The target is an ImmA/IrrE family metallo-endopeptidase from Bacillales, possibly one domain of the full protein. Its site is a largely helical surface, rich in aromatic and aliphatic side chains, bordered by a strand near the amino terminus.

Target sequence: MINTFFWSESSQALFTDNTGLLFLIESLTPQQQWQDFCHELYHVLLHTRHQGRMSPLFREYQENKANNFMYHACIPSFMLDELEQSDSNALTVHHVQQLFNVEYDFAVKRLEQYINNKQFF

Starting minibinder, 69 residues: MSDELEDRVAELADEIVNVDDDDEKDLLIAELFQALEELEEDGKVSMPIPINPELFRRVAERILERRRQ

Predicted structure:
Amino acid sequence: MINTFFWSESSQALFTDNTGLLFLIESLTPQQQWQDFCHELYHVLLHTRHQGRMSPLFREYQENKANNFMYHACIPSFMLDELEQSDSNALTVHHVQQLFNVEYDFAVKRLEQYINNKQFF
Amino acid sequence: MSDELEDRVAELADEIVNVDDDDEKDLLIAELFQALEELEEDGKVSMPIPINPELFRRVAERILERRRQ
Repeated sequence: MINTFFWSESSQALFTDNTGLLFLIESLTPQQQWQDFCHELYHVLLHTRHQGRMSPLFREYQENKANNFMYHACIPSFMLDELEQSDSNALTVHHVQQLFNVEYDFAVKRLEQYINNKQFF
Repeated sequence: MSDELEDRVAELADEIVNVDDDDEKDLLIAELFQALEELEEDGKVSMPIPINPELFRRVAERILERRRQ
């Protein structure tokens, strides 16, 4: 069971009695809230480990995985591939932002990641 | 039935964190969100309203169609 709540504190995930609780910052834009939801959803689905009991290095590893999940869930690589193949000028931050309904800076970082991965292959 | 879907969600989450291939990861994530939407209809999941639900649903359907081919 997964329940989502809005509150004034930081976005976070808790897991208790087979129930996942996602808390999202109420003051964020709807785009930022959806992005945070994807991040915290990762932690709920993996039965979030007690973060206070994790080593700092393992916690950083889990946060990197949650962010990777978030980027792919919001802006799938195959859709960027299709966009690039149809028109080499269509792969712009503004077009990605409009197509996927994400924040500008989020689209910038996703495109940087996508382009960098393509250059190494 | 809902137990099978909950088990599938757990399997998808585990597969997603271990997959390095972007195309396979995208397909697994799309399947995950479809399963979560079904669980939400059953009252087992509550999610915020997706900012672009029509586009998100179309993306998930297209990914699954490509996987079948």

The binder lays three helices against the site, and the long loop between the second and third runs along the target's strand. All structures and binding outcomes here are computed, not measured. Each candidate carries mutations in the binder and is compared with the parent sequence, the best design up to that point.

The V59S variant is predicted to engage the target more strongly than the starting design. In the binder's third helix, valine rests against target F78, whereas the smaller, polar serine only grazes it. A reduced contact does not obviously explain a gain, though serine may leave the ring more room. V59S enters the parent sequence.

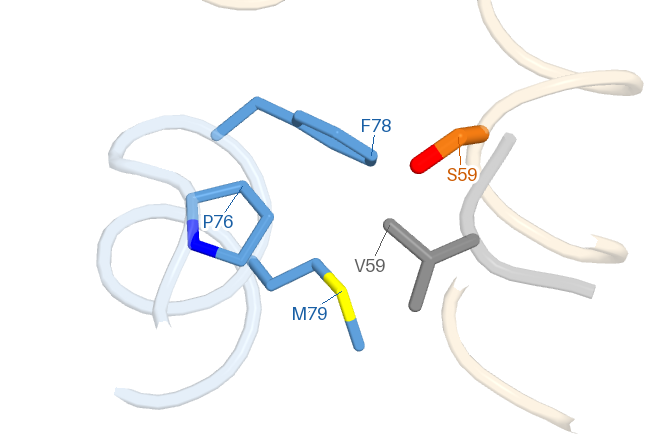
V59S near target P76, F78 and M79, with the old side chain gray, the new one orange and target residues blue. Dashes in these pictures mark polar contacts in a single prediction; the text goes by what most predictions agree on, which may be fewer bonds.

Versus the parent sequence, V19T is expected to bind about equally well. Neither valine nor the similarly shaped threonine makes a lasting target contact from this loop position, so the added hydroxyl presumably has little to act on. The parent sequence stays as it is.

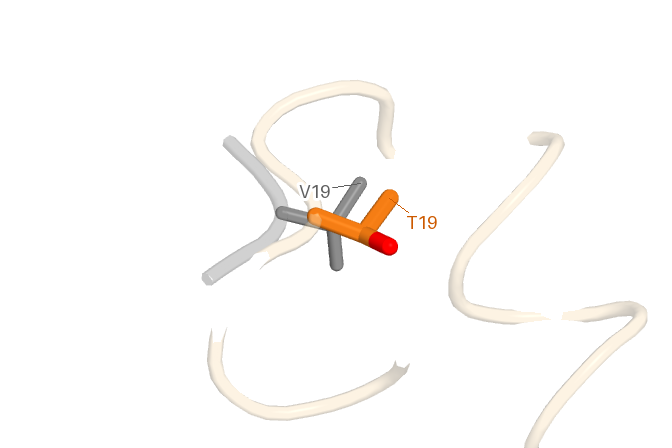
V19T, with no target residue close enough to be drawn.

The computed effect of N52L on binding is negative. The loop asparagine hydrogen-bonds to the backbone of target L99. Leucine has no polar group for that job and finds no stable contact, and the binder shifts on the target. The lost bond is a likely cause, and the mutation is dropped.

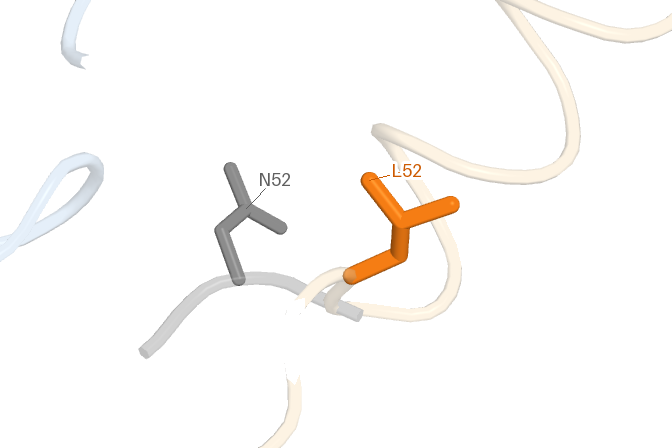
N52L, with the old binder laid onto the new pose and no target residue near enough to show.

The L55K variant is modelled as a weaker binder than the parent sequence. From the third helix, leucine nestles against target C74, P76 and M79, while lysine keeps none of these contacts. A charged side chain appears ill suited to this nonpolar patch, and leucine stays.

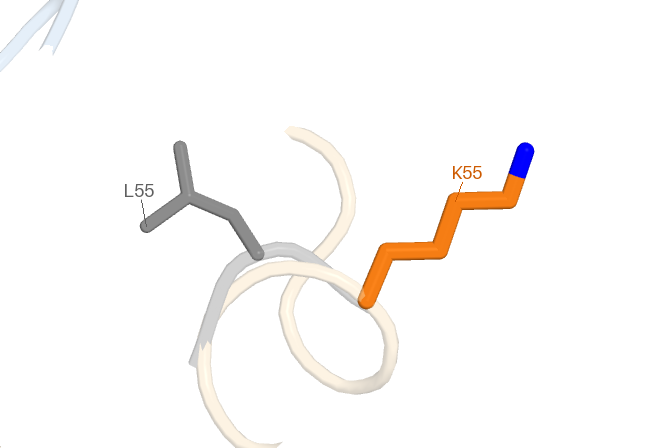
L55K, with the old binder overlaid on the new pose and no target residue in drawing range.

Calculations indicate that D14E + V45L disfavors complex formation. Position 14, in the first helix, only brushes target L46 with either acid, and loop position 45 lies against target I2 with either aliphatic residue. Elsewhere, binder I29, F33 and L55 each lose a packing partner, despite a new salt bridge from binder R62 to target E82. Neither mutation can be blamed alone, and neither is kept.

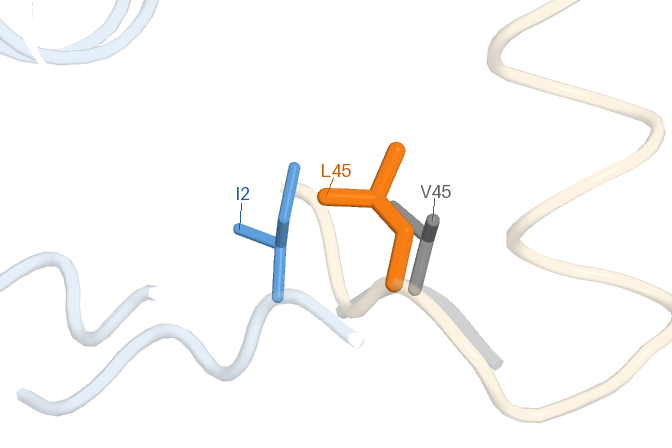
V45L beside target I2.

For L55S, the prediction is that the variant binds more weakly than the parent sequence. Serine just reaches target M79 and loses leucine's contacts with C74 and P76. Since serine is uncharged, the patch seems to need nonpolar bulk as well as the absence of charge. The mutation is discarded.

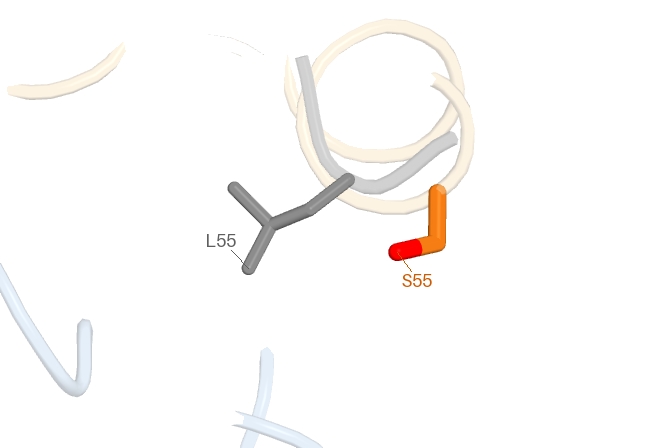
L55S, with the old binder laid onto the new pose and no target residue near enough to show.

The L55R variant is predicted to engage the target less strongly than the parent sequence. Arginine holds no contact with the patch that leucine covers, and the binder settles in a different position. New contacts, including one between binder I63 and target F78, apparently do not compensate. Leucine is retained.

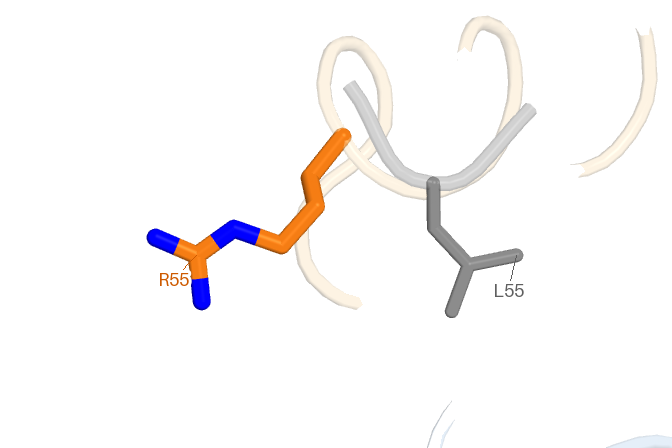
L55R, with the old binder overlaid on the new pose and no target residue in drawing range.

Versus the parent sequence, V9P is expected to bind about as well. Valine and proline both skim target L45 from the first helix. Proline usually disrupts helices, but any such cost does not show in this outcome, perhaps because the position is peripheral. The mutation is not adopted.

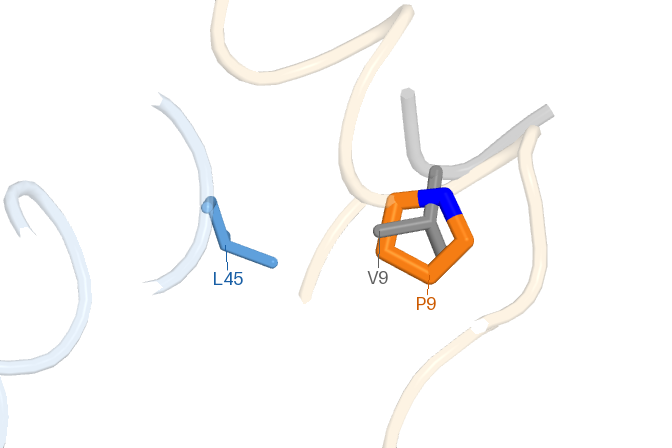
V9P near target L45.

The modelled effect of M47L on binding is negative. Both residues lie against target F37 from the long loop, but with leucine, binder F33, P50 and L55 lose contact with target L41, W34 and C74, respectively. Branched leucine may fit less easily than flexible methionine and so unsettle the surrounding packing. Methionine stays.

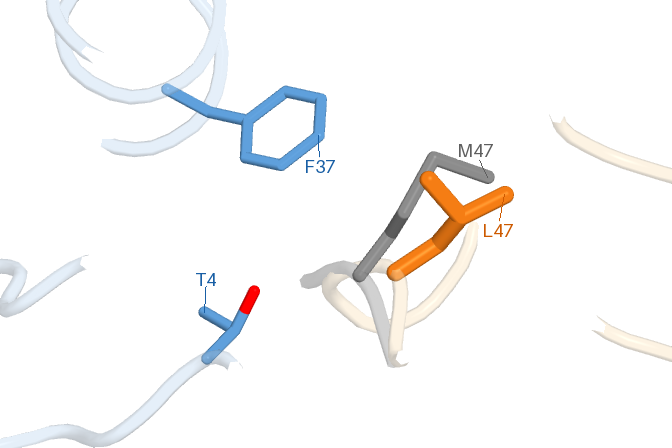
M47L with target T4 and F37.

The P50Y + L55R variant is a weaker predicted binder than the parent sequence. Tyrosine takes over proline's contact with target W34, while arginine retains only M79 of leucine's partners. The binder shifts, and its D22 and K25 lose hydrogen bonds to target S77 and N68. L55R is unfavorable alone, so this says little about tyrosine. Both mutations are dropped.

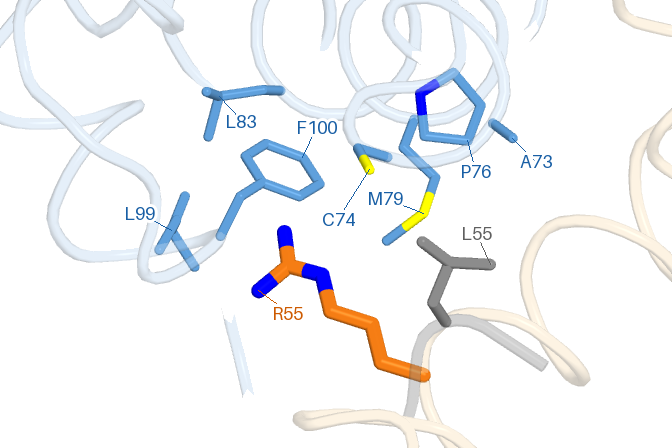
L55R amid target residues including C74, P76, M79 and F100.

Calculations indicate that D23V disfavors complex formation. The second-helix aspartate lies close to the like charge of target D81, which valine scarcely touches. Removing that repulsion might seem helpful, but neighboring binder D22 loses its hydrogen bond to target S77, and binder L55 loses contact with target C74. These indirect losses may outweigh any relief, and aspartate stays.

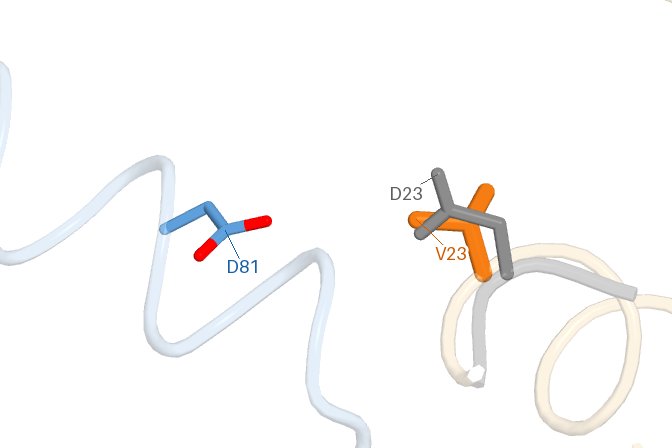
D23V near target D81.

For L55N + S59D, the variant is predicted to bind more weakly than the parent sequence. Asparagine keeps only target M79 of leucine's partners. Aspartate presses closer to target F78 than serine does, but brings a negative charge near target E82. Either change could contribute, and neither is carried forward.

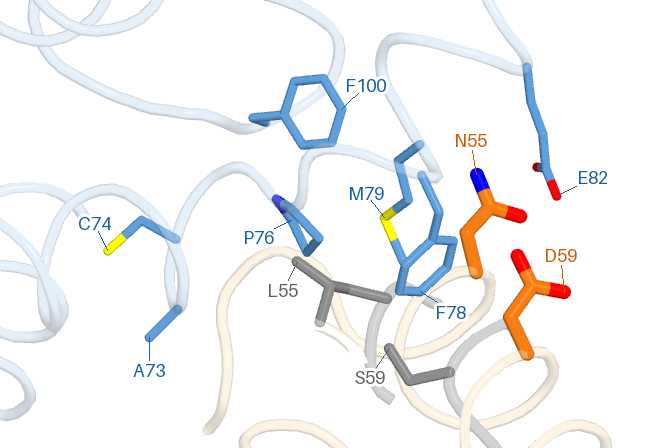
L55N + S59D with target residues including P76, F78, M79 and E82.

The I49E variant is predicted to engage the target more strongly than the parent sequence. Isoleucine and glutamate both make only glancing contact with target W34, so direct contacts do not explain the gain. Binder N52 now lies against target F100, which suggests a small adjustment of the loop. I49E joins V59S in the parent sequence.

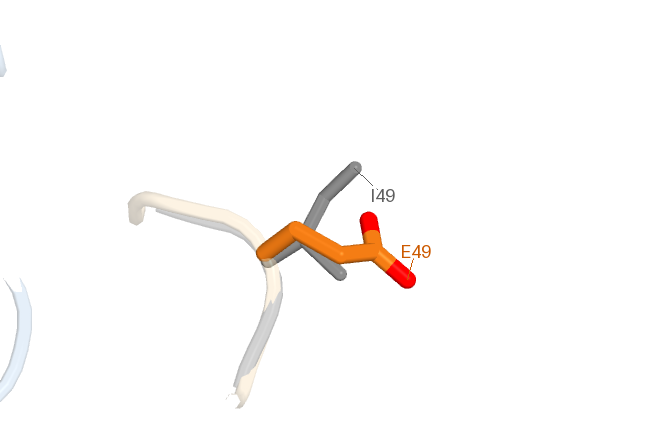
I49E, with no target residue close enough to be drawn.

Versus this parent sequence, L55E is expected to bind worse. Leucine here contacts target C74 and P76, while glutamate has no steady partner, and binder I51 loses its backbone hydrogen bond to target N101. The patch appears no more receptive to negative charge than to positive. Leucine remains.

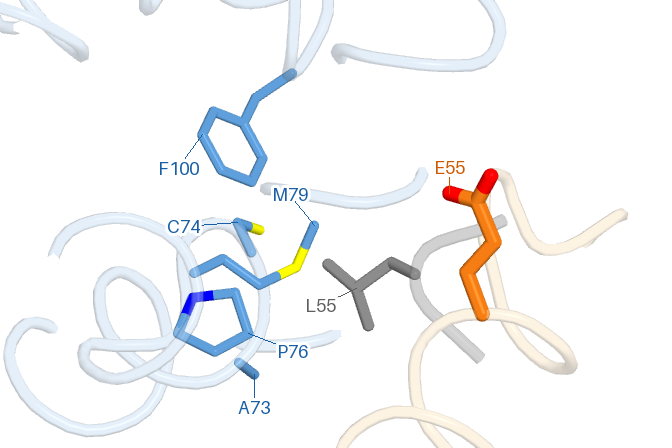
L55E with target A73, C74, P76, M79 and F100.

The computed effect of V19T + P50R on binding is positive. Position 19 still makes no lasting contact. Arginine replaces proline against target W34, where its long, positively charged side chain could suit the aromatic ring. Binder N52 gains a hydrogen bond to the backbone of target F100, while binder F33 loses contact with target A73. The earlier neutrality of V19T points to P50R, but P50R is never tested alone. Both enter the parent sequence.

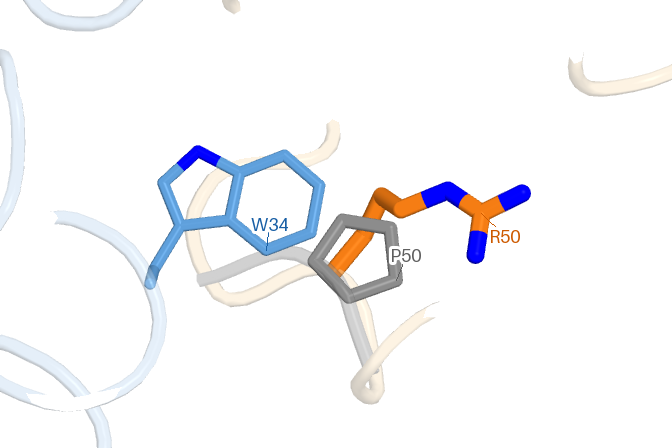
P50R beside target W34.

The I63H variant is modelled as a far weaker binder than the parent sequence. Neither residue has a stable target contact from the third helix. Binder D22 switches its hydrogen bond from target S77 to N117, and binder R58 leaves target F78. These changes hardly explain so large a loss, and isoleucine may instead support the binder's own fold. The mutation is rejected.

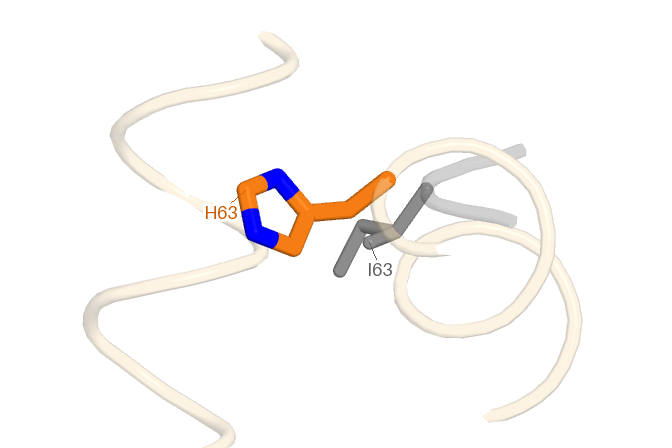
I63H, with no target residue close enough to be drawn.

The best design overall carries V19T + I49E + P50R + V59S. It is predicted to bind far better than the starting design, with a confidently modelled interface.

Final sequence: MSDELEDRVAELADEIVNTDDDDEKDLLIAELFQALEELEEDGKVSMPERINPELFRRSAERILERRRQ

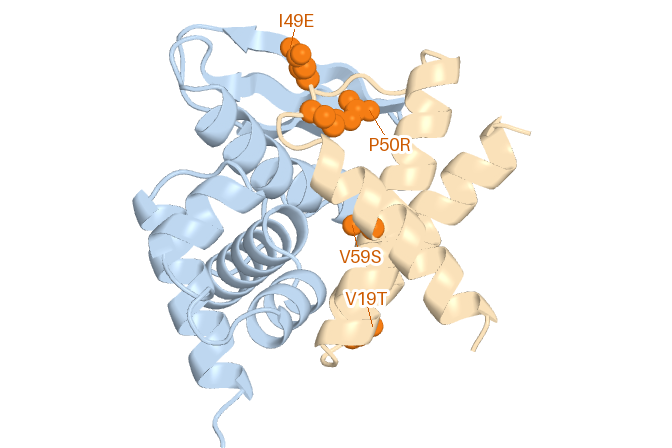
The final complex, with the target pale blue, the binder pale orange and side chains that differ from the start as orange spheres.

For this target, the predictions favor a nonpolar core edged with hydrogen bonds. The best-tested requirement is leucine at binder position 55, against target C74 and P76, as every variant with a polar or charged replacement fares worse. Binder A13, I16, V17, I29, L32, F33 and L36, though never mutated, cover the surface around target W34, L41, L45 and F69. Binder D22, K25 and D26 add hydrogen bonds to target N68, S77 and F78, and binder R58 forms a salt bridge with target E82.

In the long loop, binder K44 and S46 pair with the target's strand. The predictions favor flexible methionine at 47 against target F37, glutamate at 49, probably arginine at 50 against target W34, and asparagine at 52 to bond with the backbone of target L99 and F100. In the third helix, they prefer small, neutral serine at 59. They argue against leucine at 47 or 52, against valine in place of D23 despite the nearby like charge, and most strongly against histidine in place of I63, even though that position makes no steady contact with the target.